A tyrosine on one of the target's helices marks this binding site, with a histidine and a threonine in the loop just before it and charged residues on either side. The target is a DUF5615 family PIN-like protein, or possibly one domain of it, and the starting design was a helical minibinder of 69 residues.

Target: MSNDKLKILVDEMDDGMDDKLRKIGYDAFSVKKLRSEGKKLHTDYSIINYARENSMILVTRDTENGMACKENNLPYILLDNDEIFKIVVEKLKQF

Starting binder: SMTLSERLINLFDKMVDLVEEGRLDEAREVAKEIKDLASKYANSKDPRIRRPARSILKHLRKEVKEHLQ

Computed backbone of the complex, before any changes:
């Protein structure tokens, strides 16, 4: 499967991750940068709809936005506190 | 027919456009329309209705405080 066809939209809190993702071959965008370019992304649901309309995977830390994506069958990656905790636990296995 | 979230987004975008154009009385009328519509559904039993309504009210409060007091 080729990841160079995947479009990624990172939520405002994760601005900068889009630059890193592009360096490793993903077609990535930032809500913050798109807004500064004039896109009307003033609400959570305008961001979710933009991702849907552009076939983007939304990366977000907001549990409510993750639930909204799930309810609307939009692909997403939720990086909430529960997911961060799992990463901490996994890394602790190294000690 | 448009979903609730699409109706609220369109109204919110209209309000922001009016603020940017300096048409503040018109923006306040749209803000009232958003508040009335979203408040009607903010306690809906259906999360697909409730969540967009509550989300737009959160964003509306911030916009009114910053630009439409």
């Amino acid at each position: 499967m080729s990841n160079d066809k995947l479009k990624i939209l990172v939520d405002e809190m994760d601005d900068g991750m889009d630059d890193k993702l592009r360096k490793i071959g993903y077609d990535a965008f930032s809500v913050k940068k798109l807004r500064s370019e004039g896109k009307k992304l003033h609400t959570d649901y305008s961001i979710i709809n933009y991702a849907r309309e552009n076939s983007m995977i939304l990366v977000t830390r907001d549990t409510e936005n993750g639930m909204a994506c799930k309810e609307n069958n939009l692909p997403y990656i939720l990086l909430d506190n529960d997911e961060i905790f799992k990463i901490v636990v996994e890394k602790l296995k190294q000690f | 027919s448009m979903t609730l979230s699409e109706r609220l987004i369109n109204l919110f975008d209209k309000m922001v456009d009016l603020v940017e154009e300096g048409r503040l009385d018109e923006a306040r009328e749209v803000a009232k329309e958003i508040k009335d519509l979203a408040s009607k559904y903010a306690n809906s039993k259906d999360p697909r209705i409730r969540r967009p309504a509550r989300s737009i009210l959160k964003h509306l409060r911030k916009e009114v405080k910053e630009h439409l007091q």

All structures here were computed, so every effect on binding is a prediction and not a measurement.

At the start, binder helix 1 lay against target K40, H42, T43, Y45 and S46, while helix 3 ran from target T43, D44 and Y45 across to E64, A68 and E71. Each mutant carried substitutions in the binder and was compared with the baseline, the best design up to that point.

## Mutant 1

D17->N/S55->D was predicted to impair binding, and the starting design remained the baseline. In helix 1, D17 had formed a salt bridge with target K40; in helix 3, S55 had hydrogen-bonded to target D44 and rested on Y45. The mutant could not be placed reliably. Removing one charge pair and setting an acid beside D44 could each have contributed.

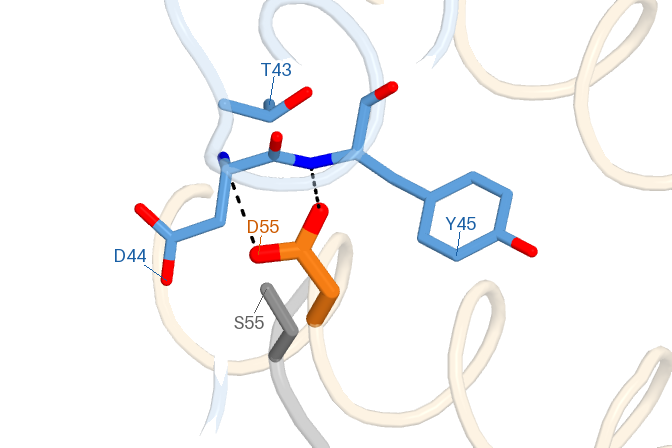
Binder S55->D is shown near target T43, D44 and Y45, with the old side chain gray, the new one orange and the target's residues blue. These views use one predicted model apiece and draw its polar contacts as dashes; the text goes by what most predictions agree on, which may be fewer bonds.

## Mutant 2

With P47->R, the modelled interaction got stronger, and this became the baseline. Both the proline and the arginine only grazed target E71, so the contacts do not explain the gain. A positive charge near that glutamate, or a more regular helix 3 backbone, may have helped.

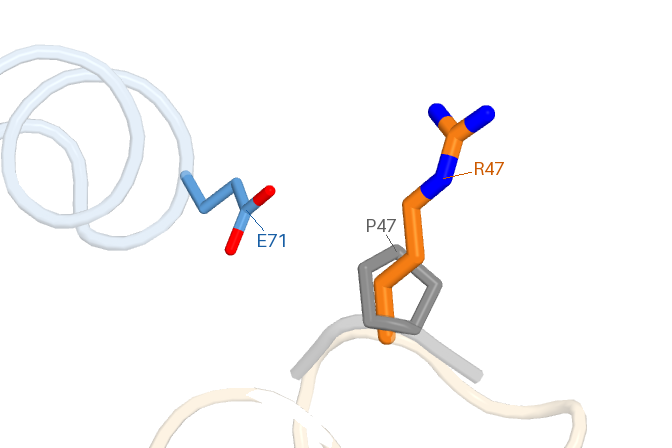
Binder P47->R is shown with target E71.

## Mutant 3

I56->M raised predicted affinity and was carried forward. Methionine lay against target T43 in the same way as isoleucine, and its flexible, unbranched chain perhaps fitted there more comfortably. The gain came even though the side chains of binder S55 and H59 lost their hydrogen bonds to target D44.

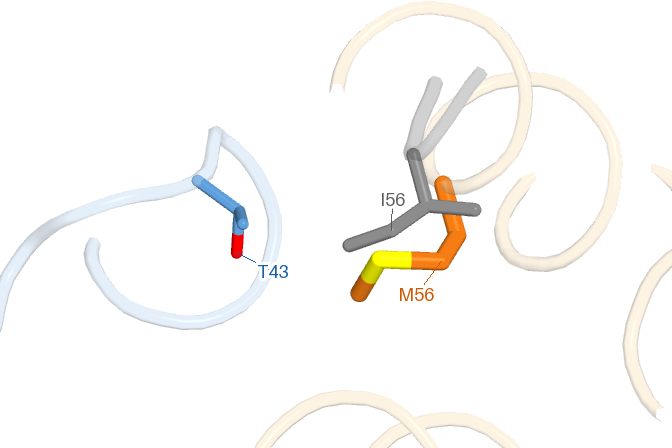
Binder I56->M is shown with target T43.

## Mutant 4

For D13->W, predicted affinity was far lower, and the substitution was dropped. The helix 1 aspartate had sat against target K40, whereas the tryptophan mutant had no dependable binding arrangement. A bulky ring probably suited this spot beside a lysine less well than a small acid.

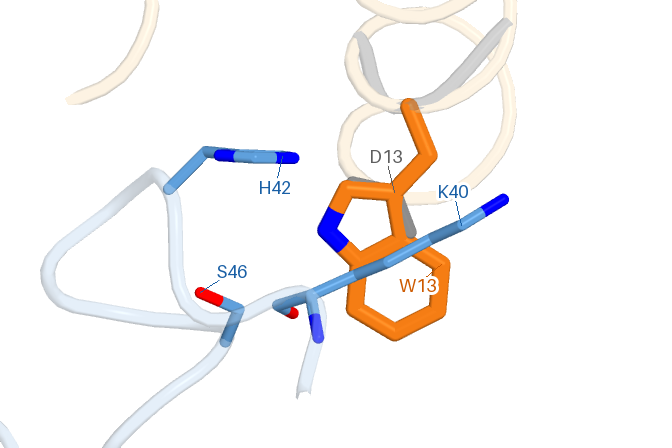
Binder D13->W, laid onto the baseline's pose, is shown with target K40, H42 and S46.

## Mutant 5

R48->N made the modelled interaction much weaker and was not kept. The helix 3 arginine had lain against target E71, but the shorter, neutral asparagine only brushed target N72. Binder S5 also lost contact with target Y45. The hydrogen bonds from binder S55 and H59 to target D44 returned without compensating, which suggests that reaching E71 mattered more.

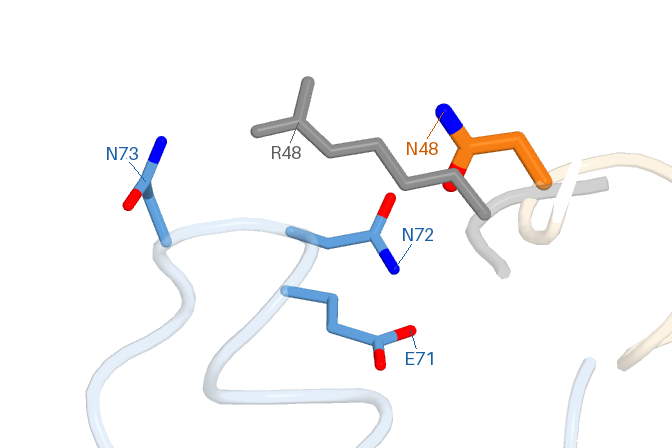
Binder R48->N is shown with target E71, N72 and N73.

## Mutant 6

V16->P was predicted to impair binding severely, leaving the baseline unchanged. Valine had supplied a nonpolar contact with target H42, and with proline the complex could not be modelled convincingly. Proline lacks the backbone NH needed within a helix, so it probably distorted helix 1.

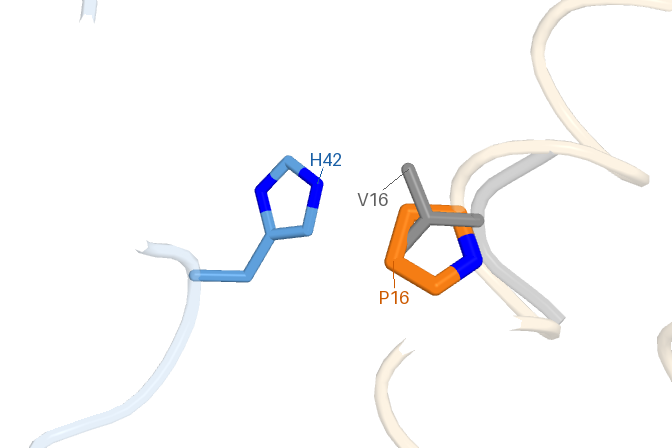
Binder V16->P, laid onto the baseline's pose, is shown with target H42.

## Mutant 7

P52->A/H59->N was predicted to improve binding, and the pair joined the baseline. Alanine kept the proline's contact with target Y45 and may have favored a regular helix 3. Asparagine retained the histidine's contact with target T43 and its hydrogen bond to the D44 backbone, while adding another to D44. Binder K58 gained a salt bridge with target D62, although binder R51 left Y45. Neither substitution was tested alone, so the credit cannot be divided.

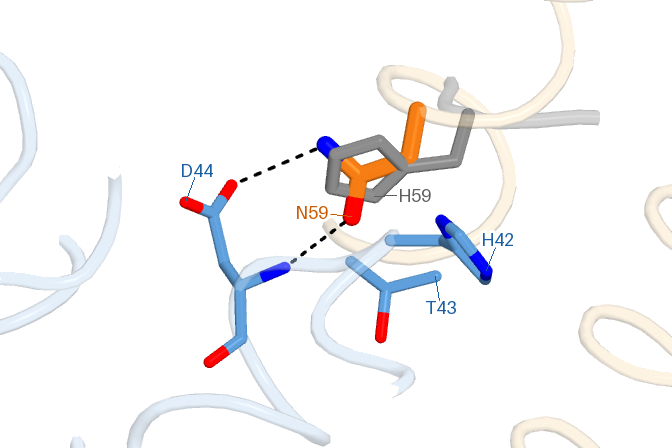
Binder H59->N is shown with target H42, T43 and D44.

## Mutant 8

After R51->K, predicted affinity was much lower, so arginine stayed. From helix 3 it had formed salt bridges with target E64 and E71 while lying against M67, A68 and E71. Lysine kept the charge but yielded no trustworthy model of the complex. Its single amino group probably could not span both glutamates as arginine's broad guanidinium did.

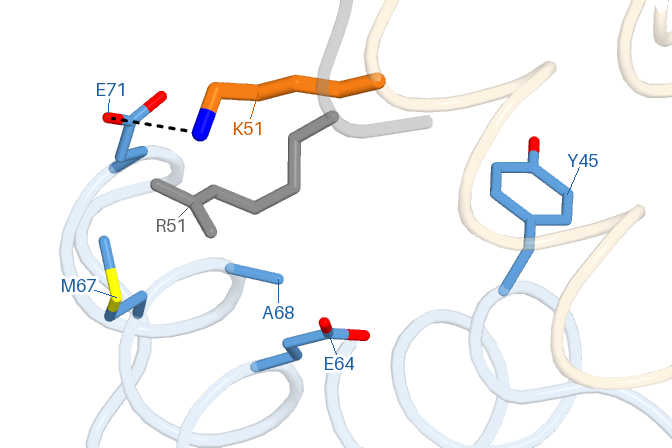
Binder R51->K is shown with target Y45, E64, M67, A68 and E71.

## Mutant 9

The modelled interaction got far weaker with R48->T/R51->Y, and both were discarded. Binder R48 had touched target E71 and hydrogen-bonded to its backbone; threonine made no lasting contact. Tyrosine settled against target Y45, I48, E64 and A68 and hydrogen-bonded to N65, but both salt bridges of R51 were gone, and binder S55 left Y45. The new packing apparently did not replace the arginines' hold on this acidic patch.

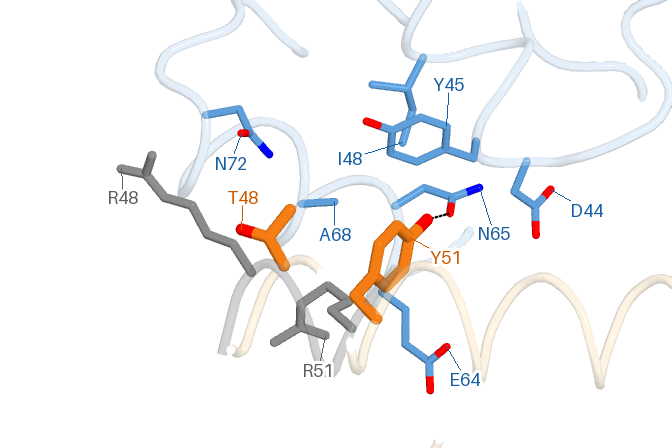
Binder R48->T/R51->Y is shown with target D44, Y45, I48, E64, N65, A68 and N72.

## Mutant 10

S5->D/D13->F lowered predicted affinity sharply and was set aside. These helix 1 residues had touched target Y45 and K40, respectively, and the mutant's position on the target was uncertain. The result echoed the earlier aromatic substitution at binder position 13, though a new charge against Y45 could also have been responsible.

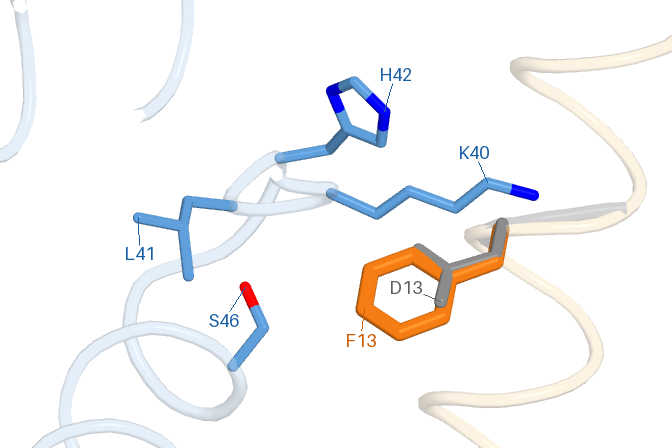
Binder D13->F, laid onto the baseline's pose, is shown with target K40, L41, H42 and S46.

## Mutant 11

N59->Q gave a weaker modelled interaction, so asparagine was retained. Glutamine touched target T43 and D44 and kept the hydrogen bond to the D44 backbone, but lost the second one. Binder K58 lost its salt bridges with target D44 and D62, and binder R48 its hydrogen bond to the E71 backbone. The extra methylene may have nudged helix 3 out of place.

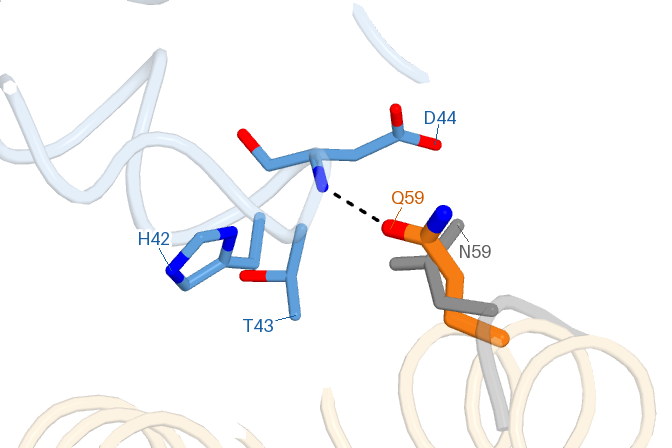
Binder N59->Q is shown with target H42, T43 and D44.

## Mutant 12

N59->D left predicted affinity about the same, and the baseline stood. Aspartate kept the contact with target T43 and the hydrogen bond to the D44 backbone, but exchanged the second bond for a close approach of like charges. Binder K58 lost its salt bridge with target D62, and binder E6 came near target E53. These contacts alone would suggest a penalty; perhaps side-chain length mattered more than charge at position 59.

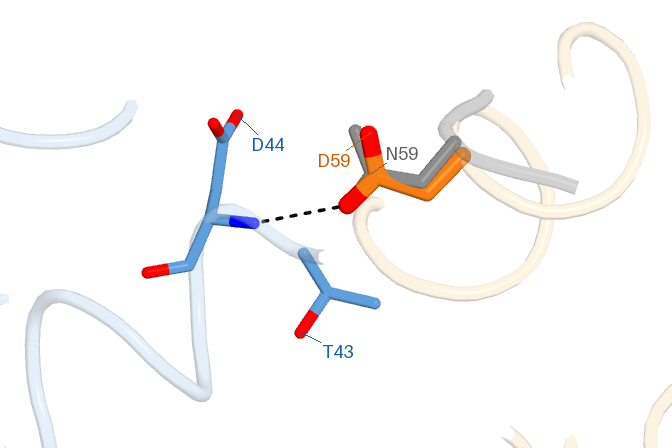
Binder N59->D is shown with target T43 and D44.

## Mutant 13

I9->Y/A52->D was predicted to impair binding greatly and went no further. Binder I9 had rested on target Y45 and S46, and binder A52 on Y45, so both helices were altered where they met the same ring. No reliable placement emerged. Crowding by the tyrosine, burial of the aspartate, or both could account for this.

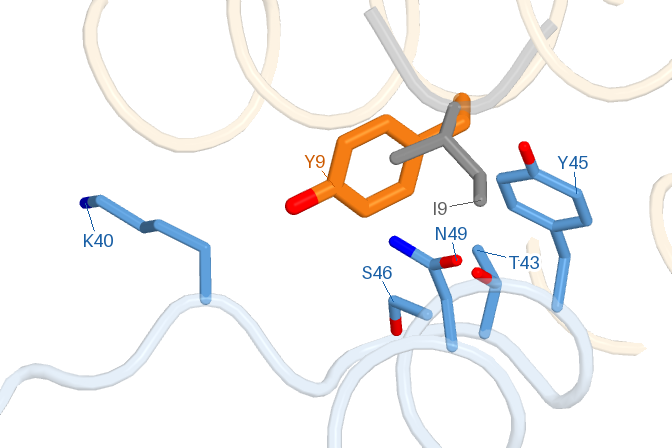
Binder I9->Y is shown with target K40, T43, Y45, S46 and N49.

## Mutant 14

With D17->N/S55->E, the modelled interaction was much weaker, and the baseline was kept. Binder D17 had paired with target K40 and binder S55 had touched Y45, but the mutant's contacts could not be assigned with confidence. As in mutant 1, a lost salt bridge came together with an acid near target D44, leaving their separate costs unknown.

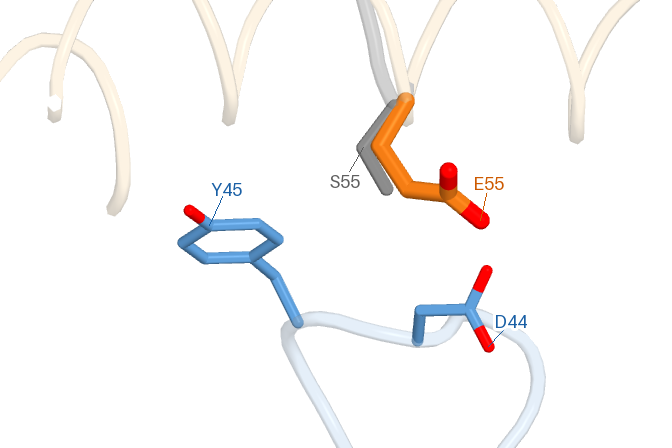
Binder S55->E, laid onto the baseline's pose, is shown with target D44 and Y45.

## Mutant 15

R51->Y alone gave far lower predicted affinity and was not adopted. Tyrosine again touched target Y45, I48 and A68 and hydrogen-bonded to N65, while the salt bridges with E64 and E71 disappeared and binder S55 left Y45. Since binder R48 was intact, this substitution was enough by itself for a large loss, probably because a neutral ring could not satisfy the two glutamates.

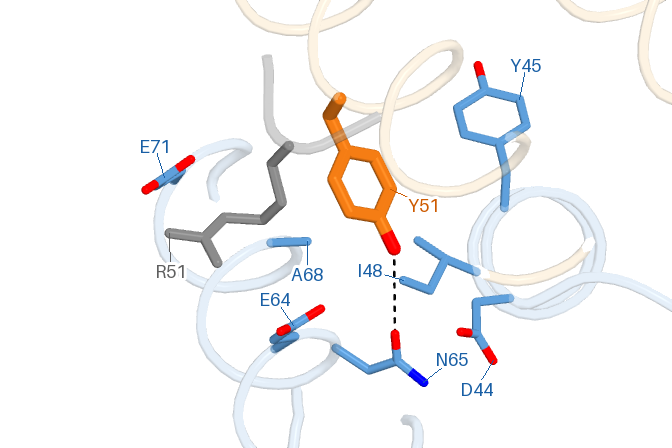
Binder R51->Y is shown with target D44, Y45, I48, E64, N65, A68 and E71.

## Mutant 16

F12->E weakened the modelled interaction greatly, so phenylalanine remained. Its ring had extended from helix 1 to cover target H42 and T43, and the glutamate mutant had no well-defined bound position. A charged side chain was probably a poor replacement for that broad nonpolar surface.

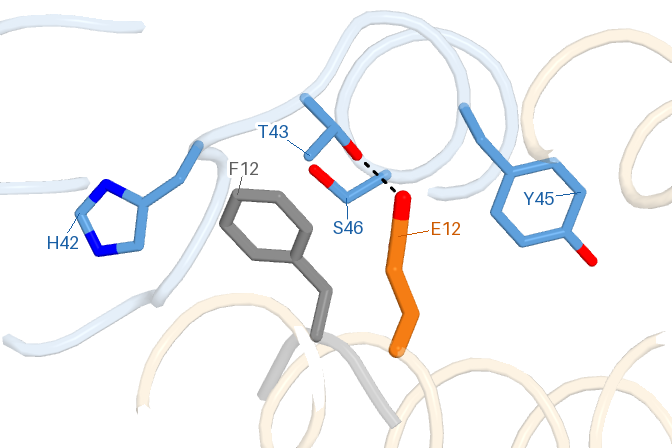
Binder F12->E is shown with target H42, T43, Y45 and S46.

## Mutant 17

R51->W/N59->Q was predicted to impair binding heavily and was discarded. It replaced the arginine that bridged target E64 and E71 and the asparagine that hydrogen-bonded to target D44, and no convincing complex resulted. Glutamine had already been unfavorable alone, and tryptophan, lacking a positive charge, probably added to the loss.

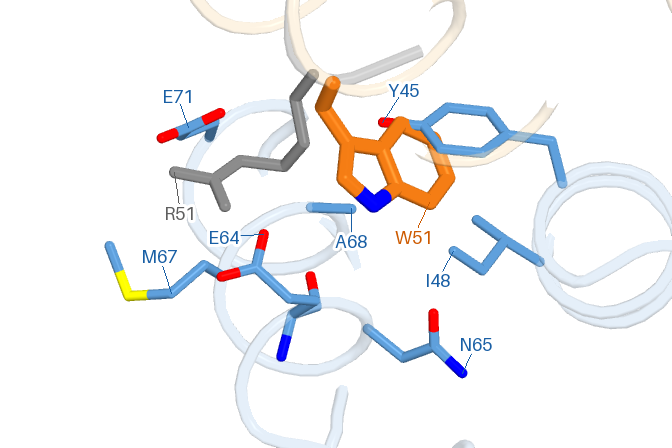
Binder R51->W, laid onto the baseline's pose, is shown with target Y45, I48, E64, N65, M67, A68 and E71.

## What the predictions favor

The best design was mutant 7, which had accumulated P47->R/P52->A/I56->M/H59->N. Its predicted affinity was far higher than that of the starting design, and its interface was modelled with confidence.

Final binder: SMTLSERLINLFDKMVDLVEEGRLDEAREVAKEIKDLASKYANSKDRRIRRAARSMLKNLRKEVKEHLQ

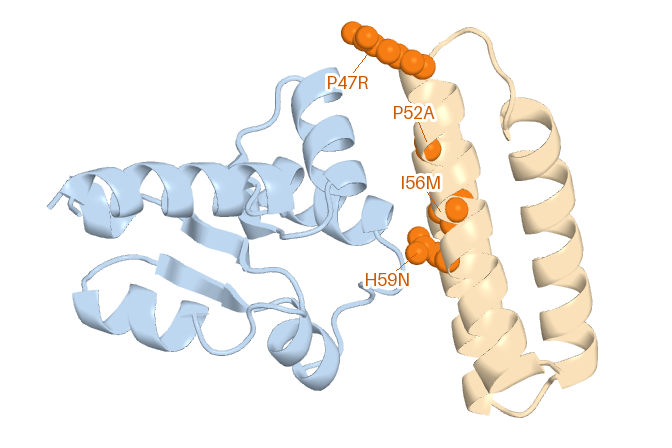
The final complex is shown with the target pale blue, the binder pale orange and the side chains that differ from the start as orange spheres.

The predictions favored arginines facing the target's acidic patch: binder R51 bridging E64 and E71, with R47 and R48 beside E71. Around target Y45, the best design used small or aliphatic side chains, namely binder S5, I9, A52 and S55. Target H42 and T43 suited nonpolar partners, supplied by binder F12, V16 and M56.

At target D44, a short side chain able to hydrogen-bond to the backbone was favored at binder position 59, either asparagine or aspartate. Binder D13 and D17 faced target K40. Binder E6 paired with target R52, and binder K58 with D44 and D62, though neither position was varied.

The predictions argued against replacing binder R51, even with lysine, and against a short neutral residue at 48, an acid at 12, an aromatic ring at 13, proline at 16 or glutamine at 59. Acids at binder positions 5, 52 and 55, tyrosine at 9 and asparagine at 17 also warrant caution, but each was tested only alongside another substitution.